The target, an addiction module antitoxin from Cyanobacteriota: MPNESPLVNIDLSPESKRNLRDLAKRYRNIRSDIEPVIEQIQVGDFIGDRISGLGEEYRIYKVRVKNSNIQKGKSGGYRLIYQVESPTSVLLLTIYSKSDQEDLTANDILDIINQV

The starting design, an 86-residue minibinder: MTLKEAWKEVARIADKADDNGGKFTKEDKAELKELMKIFENNAEDSPEGDSLAIIVRLWLPGGNIANAPDKSLKVTLKEAVEEARQ

The predicted pose of the binder on its target:
């Protein structure tokens, strides 16, 4: 049977837009690295680890994505944090490279949500 | 089409949307899709264009650019054009 699920619309927070542009300038392979993850989300596969400590009303996931521009054996990679607003609506809250910063806490994520 | 010409077309379409109450026509969205392919194919020469294609593809793949909120698309295009002029 063809896929009967509606496609998921993905919007971006202002922080996500800025971070993607900045990351793309530093990491030429970012599109090929993140595109498979984006495509999974778009077909309703909400991959990643759900972030606890935010309450039941916030369906927020963190996905670890390989950064192919970083040499093998070095720690790093992208972290993509997104909120499932409905079965067909997702908001990218932020994306960052772990080589640039530490992982966000639940309170950091709440701060981002309150600024959206 | 050259990268310079592609950027001019992105700017034209974004300005047209401003003049049209912030809305894009179906034809302009189809043209944007083709322009993003040009940026994807020339990523080494225009990282700014490639980053725009990444963002616009979030509204396109598996669906089409018509599913994106027109205001968000317009703002995204105008920001990218301004950055590319630097």
């Amino acid at each position: 049977m063809p896929n009967e699920s509606p496609l998921v619309n993905i919007d971006l927070s202002p922080e996500s837009k800025r971070n993607l542009r900045d990351l793309a300038k530093r990491y030429r392979n970012i599109r090929s690295d993140i595109e498979p993850v984006i495509e999974q989300i778009q077909v309703g596969d909400f991959i990643g680890d759900r972030i606890s400590g935010l309450g039941e009303e916030y369906r927020i996931y963190k996905v670890r994505v390989k950064n192919s521009n970083i040499q093998k054996g070095k720690s790093g990679g992208y972290r993509l944090i997104y909120q499932v607003e409905s079965p067909t609506s997702v908001l990218l809250l932020t994306i960052y490279s772990k080589s640039d910063q530490e992982d966000l806490t639940a309170n950091d994520i709440l701060d981002i949500i309150n600024q959206v | 089409m050259t990268l310079k010409e592609a950027w001019k077309e992105v700017a034209r379409i974004a300005d047209k949307a401003d003049d049209n109450g912030g809305k894009f026509t179906k034809e302009d969205k189809a043209e944007l899709k083709e322009l993003m392919k040009i940026f994807e194919n020339n990523a080494e020469d225009s990282p700014e264009g490639d980053s725009l294609a990444i963002i616009v593809r979030l509204w396109l793949p598996g669906g089409n650019i018509a599913n994106a909120p027109d205001k968000s698309l317009k703002v995204t295009l105008k920001e990218a054009v301004e950055e590319a002029r630097q």

The site on the target combined a hydrophobic patch, formed by Leu12, Leu20 and Ile38, with charged residues that included Lys17, Arg21, Arg31 and Glu35. The binder met it mainly through helix 3, with support from helices 2 and 4. All structures and outcomes described here came from computation, and none was measured in an experiment. Each design was compared with its parent sequence, the best-ranked one up to that point.

The first design put glutamine in place of Pro47, a helix 3 residue that only grazed the target's Ala24. The predicted effect on binding was unfavorable, and proline stayed. The variant could not be placed on the target with confidence. So faint a contact hardly explained the loss, although proline's rigid ring may have helped shape the local backbone.

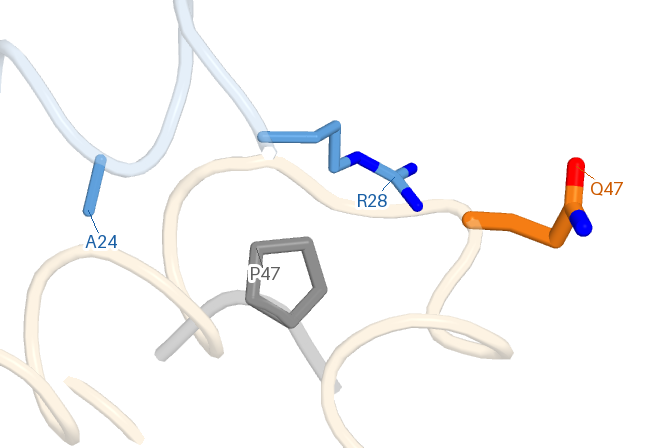
Glutamine (new, orange) in place of Pro47 (old, gray), with the variant laid onto the parent's pose and target Ala24 and Arg28 in blue. Dashes in these pictures mark polar contacts in a single prediction; the description keeps to bonds found in a majority of the models.

Tyrosine was tried in place of Asp50, which formed a salt bridge from helix 3 to the target's Arg31. The mutation was a predicted gain for binding and entered the parent sequence. Tyr50 lay against target Ala24, while the salt bridge disappeared, as did the packing of binder Glu40 against Arg31. Covering a small nonpolar side chain with a ring was perhaps worth more than the ion pair.

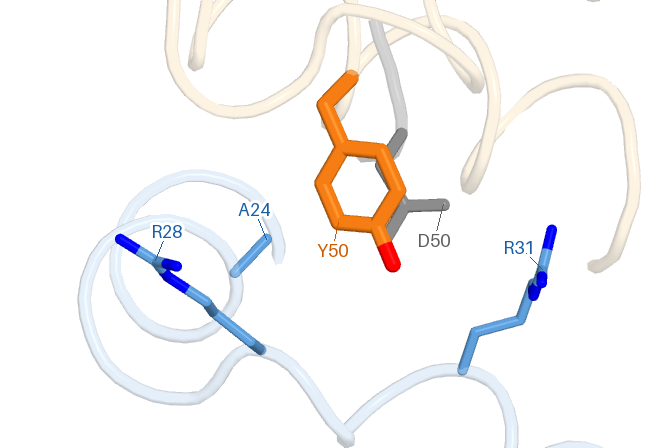
Tyrosine in place of Asp50, with target Ala24, Arg28 and Arg31.

In helix 2, proline took the place of Glu40, which was salt-bridged to the target's Arg31. In the computed assessment, this binder fell far short of the parent sequence and was set aside. No reliable pose emerged. Proline removed the negative charge and, lacking a backbone NH, probably disturbed the helix too.

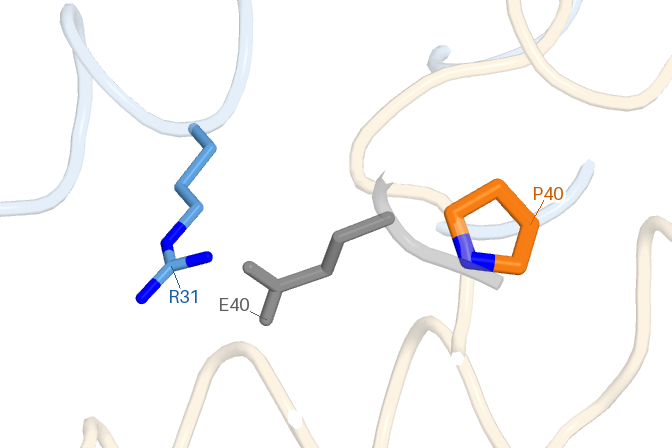
Proline in place of Glu40, with target Arg31.

Another design had alanine in place of Ser51, a helix 3 residue resting against the target's Arg21. This yielded a binder predicted to be tighter, and the mutation was kept. Ala51 touched the same arginine, so the contacts did not explain the gain. Alanine's greater preference for a helical backbone may have contributed.

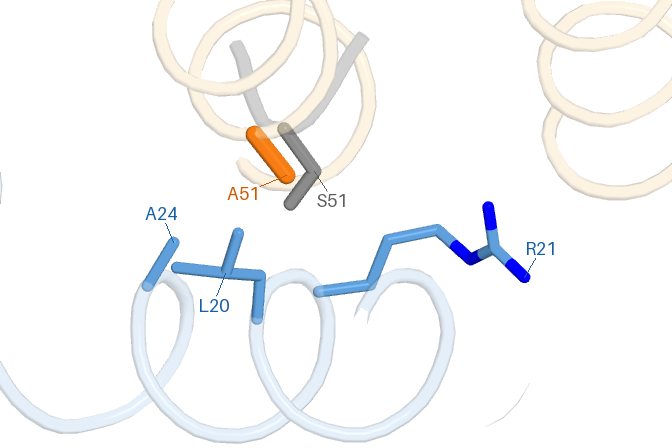
Alanine in place of Ser51, with target Leu20, Arg21 and Ala24.

Aspartate was put in place of Ile55, which reached from helix 3 to the target's Leu12, Lys17 and Leu20. The variant was modelled as strongly affinity-lowering, and isoleucine remained. Its position on the target was uncertain. A carboxylate between two leucines would have had to shed water with little compensation, a likely source of the penalty.

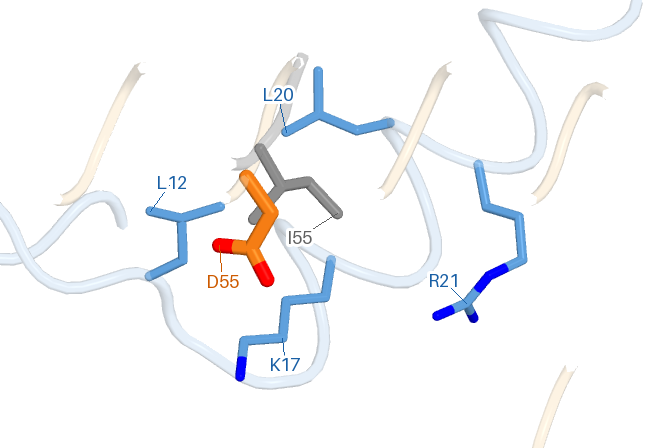
Aspartate in place of Ile55, with target Leu12, Lys17, Leu20 and Arg21.

Next came tyrosine in place of Arg57. This helix 3 arginine formed a salt bridge with the target's Glu35 but also lay against the like-charged Arg31. Predicted affinity was essentially unchanged, so the parent sequence kept arginine. Tyr57 packed against Glu35 and hydrogen-bonded to it. Relief from charge repulsion may have roughly offset the lost salt bridge.

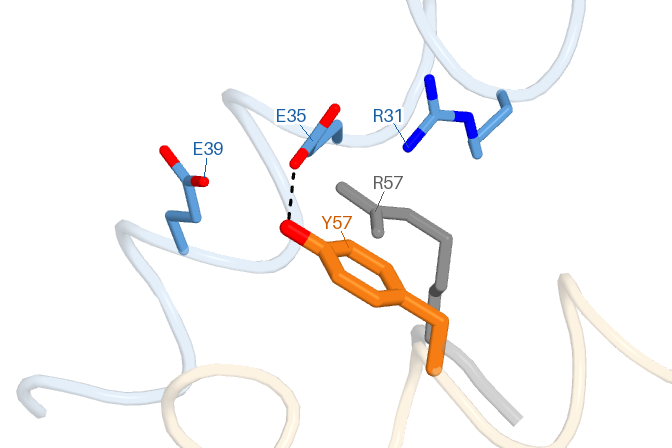
Tyrosine in place of Arg57, with target Arg31, Glu35 and Glu39.

In helix 4, tryptophan was tried in place of Thr76, a hydrogen-bond partner of the target's Lys17. The computed effect on binding was highly unfavorable, and threonine was retained. The model found no dependable arrangement of the two proteins. The bulky indole probably crowded a space suited to a small polar side chain.

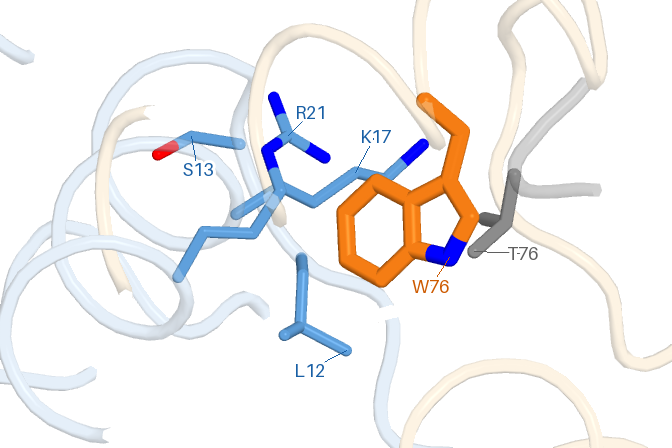
Tryptophan in place of Thr76, laid onto the parent's pose, with target Leu12, Ser13, Lys17 and Arg21.

Glutamine went in place of Trp59, a helix 3 residue that hydrogen-bonded to the backbone of the target's Ile10 and leaned on Leu12. This was a large predicted gain for binding, and the design became the parent sequence. Gln59 kept the Leu12 contact without the hydrogen bond. Elsewhere, binder Tyr50 reached target Ile30 and binder Arg57 hydrogen-bonded to target Gln42, while binder Glu48 lost its packing against target Lys25 and binder Thr76 its bond to Lys17. Removing the large ring may have let the interface settle more comfortably.

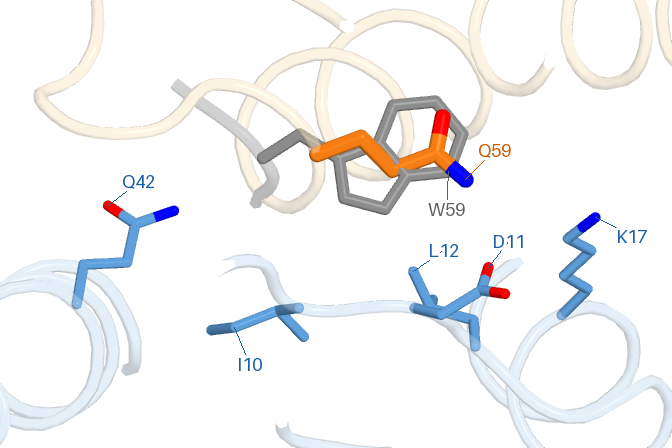
Glutamine in place of Trp59, with target Ile10, Asp11, Leu12, Lys17 and Gln42.

Aspartate was introduced in place of Glu79, which now made a salt bridge from helix 4 to the target's Lys17. The modelled binder greatly underperformed the parent sequence and was dropped. Shorter by one methylene group, Asp79 scarcely reached the lysine. Binder Gln59 also left target Leu12, although binder Glu40 gained packing with target Arg31, and binder Arg57 gained packing with target Glu35 and a salt bridge to Glu39. Charge without sufficient reach appeared inadequate.

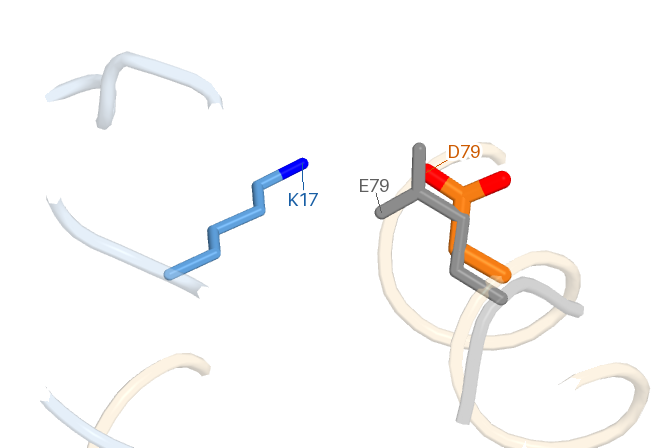
Aspartate in place of Glu79, with target Lys17.

Valine was then put in place of Glu79, the same partner of target Lys17. The mutation gave a binder predicted to be looser and was not kept. Val79 made no lasting contact with the target. Binder Ile54 gained a contact with target Leu20, and binder Glu83 a salt bridge with target Arg21, but these apparently could not replace the pairing with lysine.

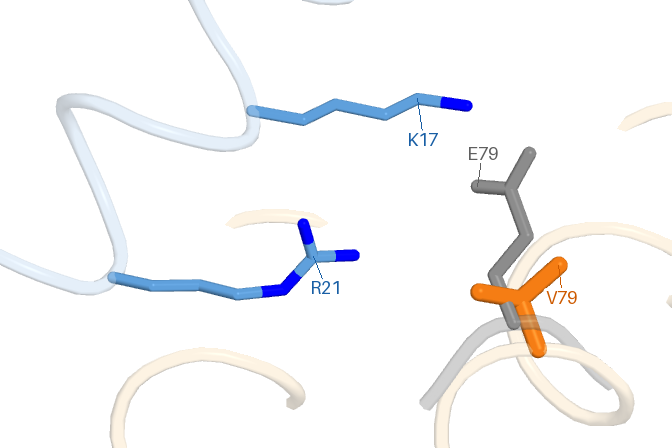
Valine in place of Glu79, with target Lys17 and Arg21.

Alanine in place of Glu79 cut the side chain that paired with target Lys17 down to a methyl group. The prediction classed this variant as affinity-lowering, and glutamate stayed. Ala79 had no consistent target contact, though binder Glu83 again paired with target Arg21. All three replacements had lost the Lys17 salt bridge, suggesting that both length and charge mattered. The contacts did not clearly explain why aspartate fared worst.

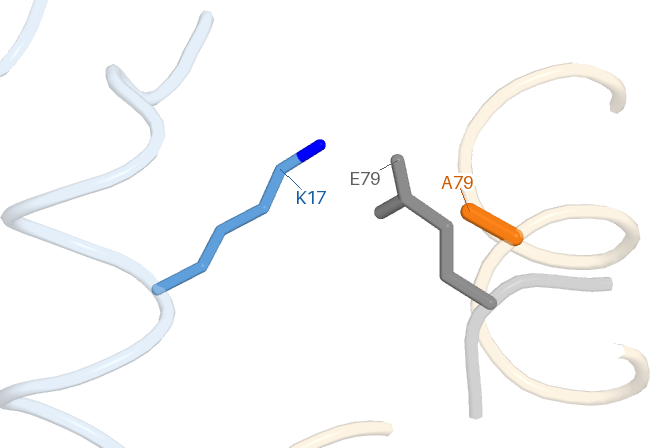
Alanine in place of Glu79, with target Lys17.

In helix 3, tyrosine took the place of Leu58, which nestled against the target's Leu12 and Ile38 and made a backbone hydrogen bond to Gln42. Computed affinity was sharply reduced, so leucine was retained. Tyr58 kept those contacts and added target Leu20 and Ile34, while binder Arg57 lost its bond to Gln42. Despite touching more residues, the ring may have been too large, or its hydroxyl too polar, for this hydrophobic patch.

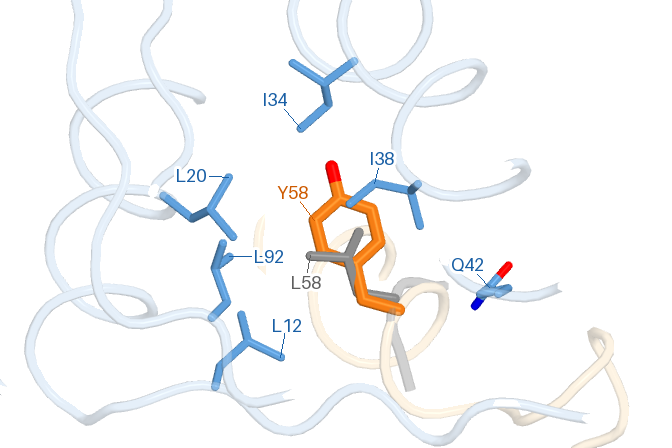
Tyrosine in place of Leu58, with target Leu12, Leu20, Ile34, Ile38, Gln42 and Leu92.

Methionine was tried in place of Ile55, which at this stage touched the target's Leu12 and Lys17. The predicted effect on binding was favorable, and the mutation was carried forward. Met55 held both contacts and extended to target Leu20 and Arg21. Binder Glu40 gained packing against target Arg31, while binder Gln59 lost its contact with Leu12. Unlike aspartate, a flexible nonpolar chain could plausibly mold itself to the leucines and the hydrocarbon stems of the basic residues.

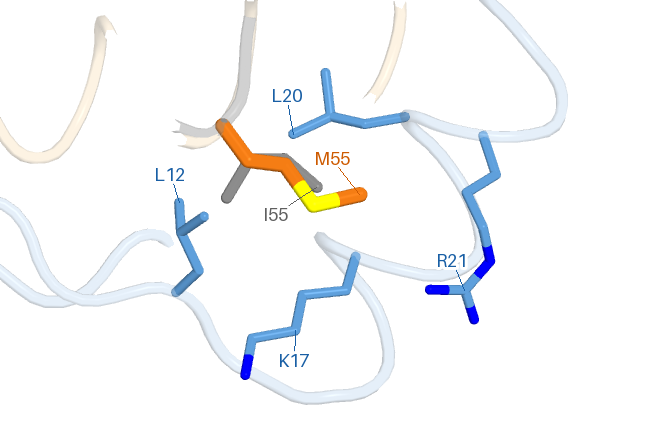
Methionine in place of Ile55, with target Leu12, Lys17, Leu20 and Arg21.

Proline went in place of Gly63, a loop residue that just brushed the target's Gln42. The mutation was roughly binding-neutral in the model and was not adopted. Pro63 had no persistent target contact. Binder Ile54 gained a contact with target Leu20, and binder Gln59 with target Asp11 and Leu12, whereas binder Leu60 lost its bond to Gln42 and binder Pro61 its packing against target Asn9. These exchanges may have cancelled out.

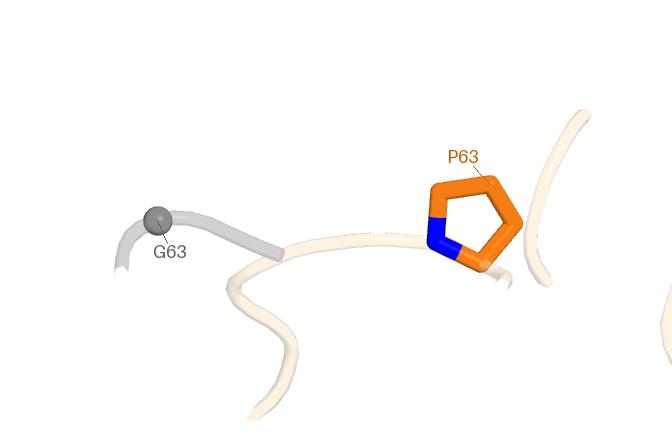
Proline in place of Gly63, with the parent binder laid onto the new pose.

Tyrosine was put in place of Ile54, a helix 3 residue lying against the target's Arg31. Assessed by prediction, the binder performed far below the parent sequence and was discarded. Tyr54 touched Arg31 and target Ile34 and hydrogen-bonded to target Glu35. These added contacts did not explain the loss, though accommodating the ring may have introduced strain.

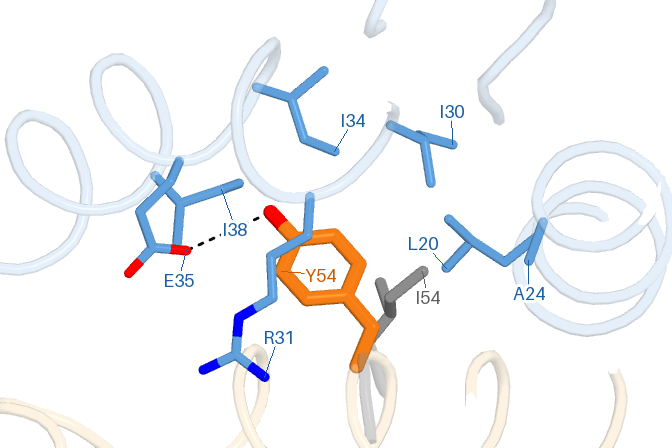
Tyrosine in place of Ile54, with target residues including Arg31, Ile34 and Glu35.

Valine in place of Ile54 took one carbon from the same neighbor of target Arg31. It yielded a binder expected to be much looser, and isoleucine stayed. Val54 made no sustained target contact, and the binder shifted its pose. Together with the tyrosine result, this suggested a position with little tolerance for a change of size in either direction.

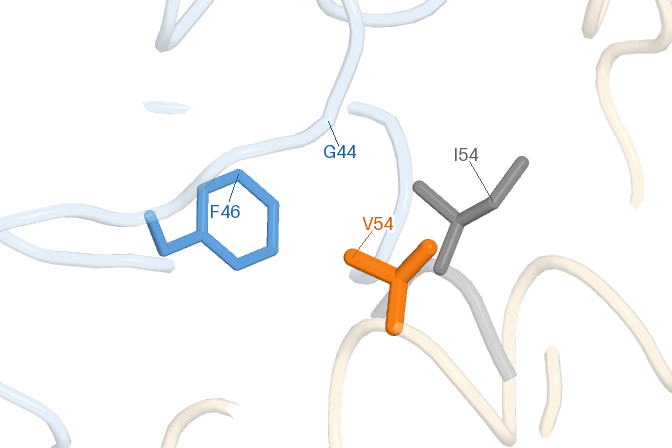
Valine in place of Ile54, with the parent binder laid onto the new pose and target Gly44 and Phe46 drawn.

Isoleucine was introduced in place of Glu44, a loop residue that lay along the target's Arg28 and formed a salt bridge with it. The variant was predicted to be strongly affinity-lowering and was not kept. No trustworthy pose was obtained. A nonpolar side chain could not pair with the arginine's charge, so the loop had probably lost an anchor.

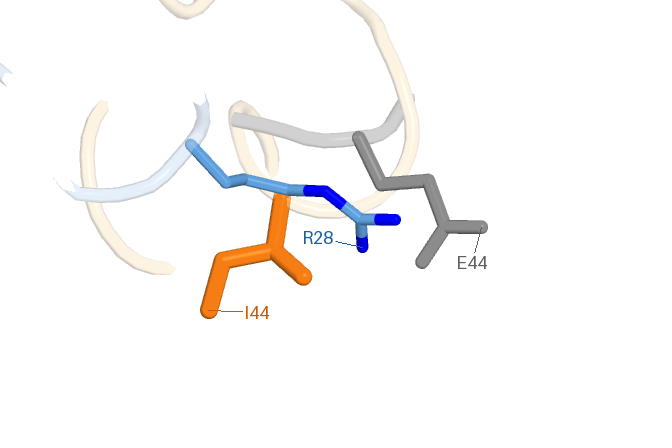
Isoleucine in place of Glu44, laid onto the parent's pose, with target Arg28.

Serine was tried in place of Leu60, a loop residue with a backbone hydrogen bond to the target's Gln42. Predicted affinity improved, and the mutation joined the parent sequence. Ser60 made only glancing contact with Gln42, so the contacts did not account for the gain. A small polar residue may simply have suited the loop better.

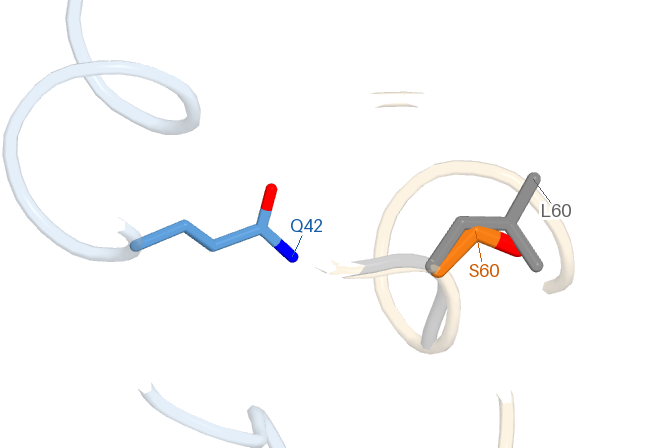
Serine in place of Leu60, with target Gln42.

The best design overall: MTLKEAWKEVARIADKADDNGGKFTKEDKAELKELMKIFENNAEDSPEGYALAIMVRLQSPGGNIANAPDKSLKVTLKEAVEEARQ

It carried five mutations: tyrosine in place of Asp50, alanine in place of Ser51, methionine in place of Ile55, glutamine in place of Trp59 and serine in place of Leu60. Its predicted binding ranked far above that of the starting design, and its interface was modelled with confidence.

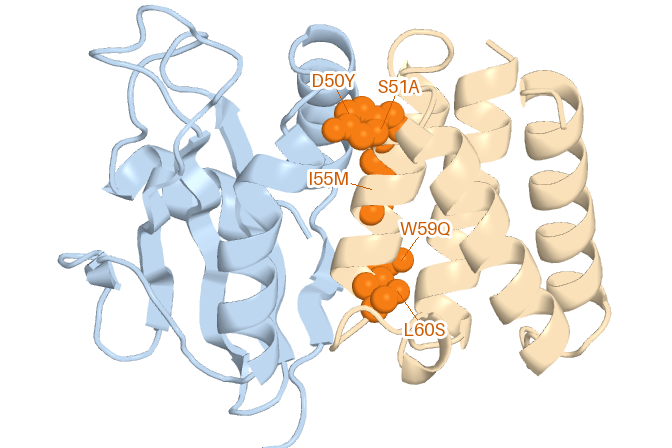
The whole final complex, with the target pale blue, the binder pale orange and the side chains that differ from the start as orange spheres.

Against this target, the predictions favored a closely fitted nonpolar face on binder helix 3. Ile54 lay against target Arg31, Met55 against target Leu12, Lys17 and Leu20, and Leu58 against target Ile10, Leu12 and Ile38. Beside them, the preference was for a small alanine at position 51 and an aromatic tyrosine at 50, which in the final complex touched target Ala24, Arg28, Ile30 and Arg31 and hydrogen-bonded to the backbone of both arginines. At positions 59 and 60, smaller polar residues ranked above the original hydrophobic ones, while position 57 accepted either arginine or tyrosine opposite target Glu35.

Around that face, the predictions favored glutamates paired with the target's basic side chains: binder Glu40 with Arg31, Glu44 with Arg28 and Glu79 with Lys17. They weighed against removing those charges or shortening Glu79, against aspartate at 55, against large rings at 54, 58 or 76, against trimming Ile54, and against glutamine in place of Pro47.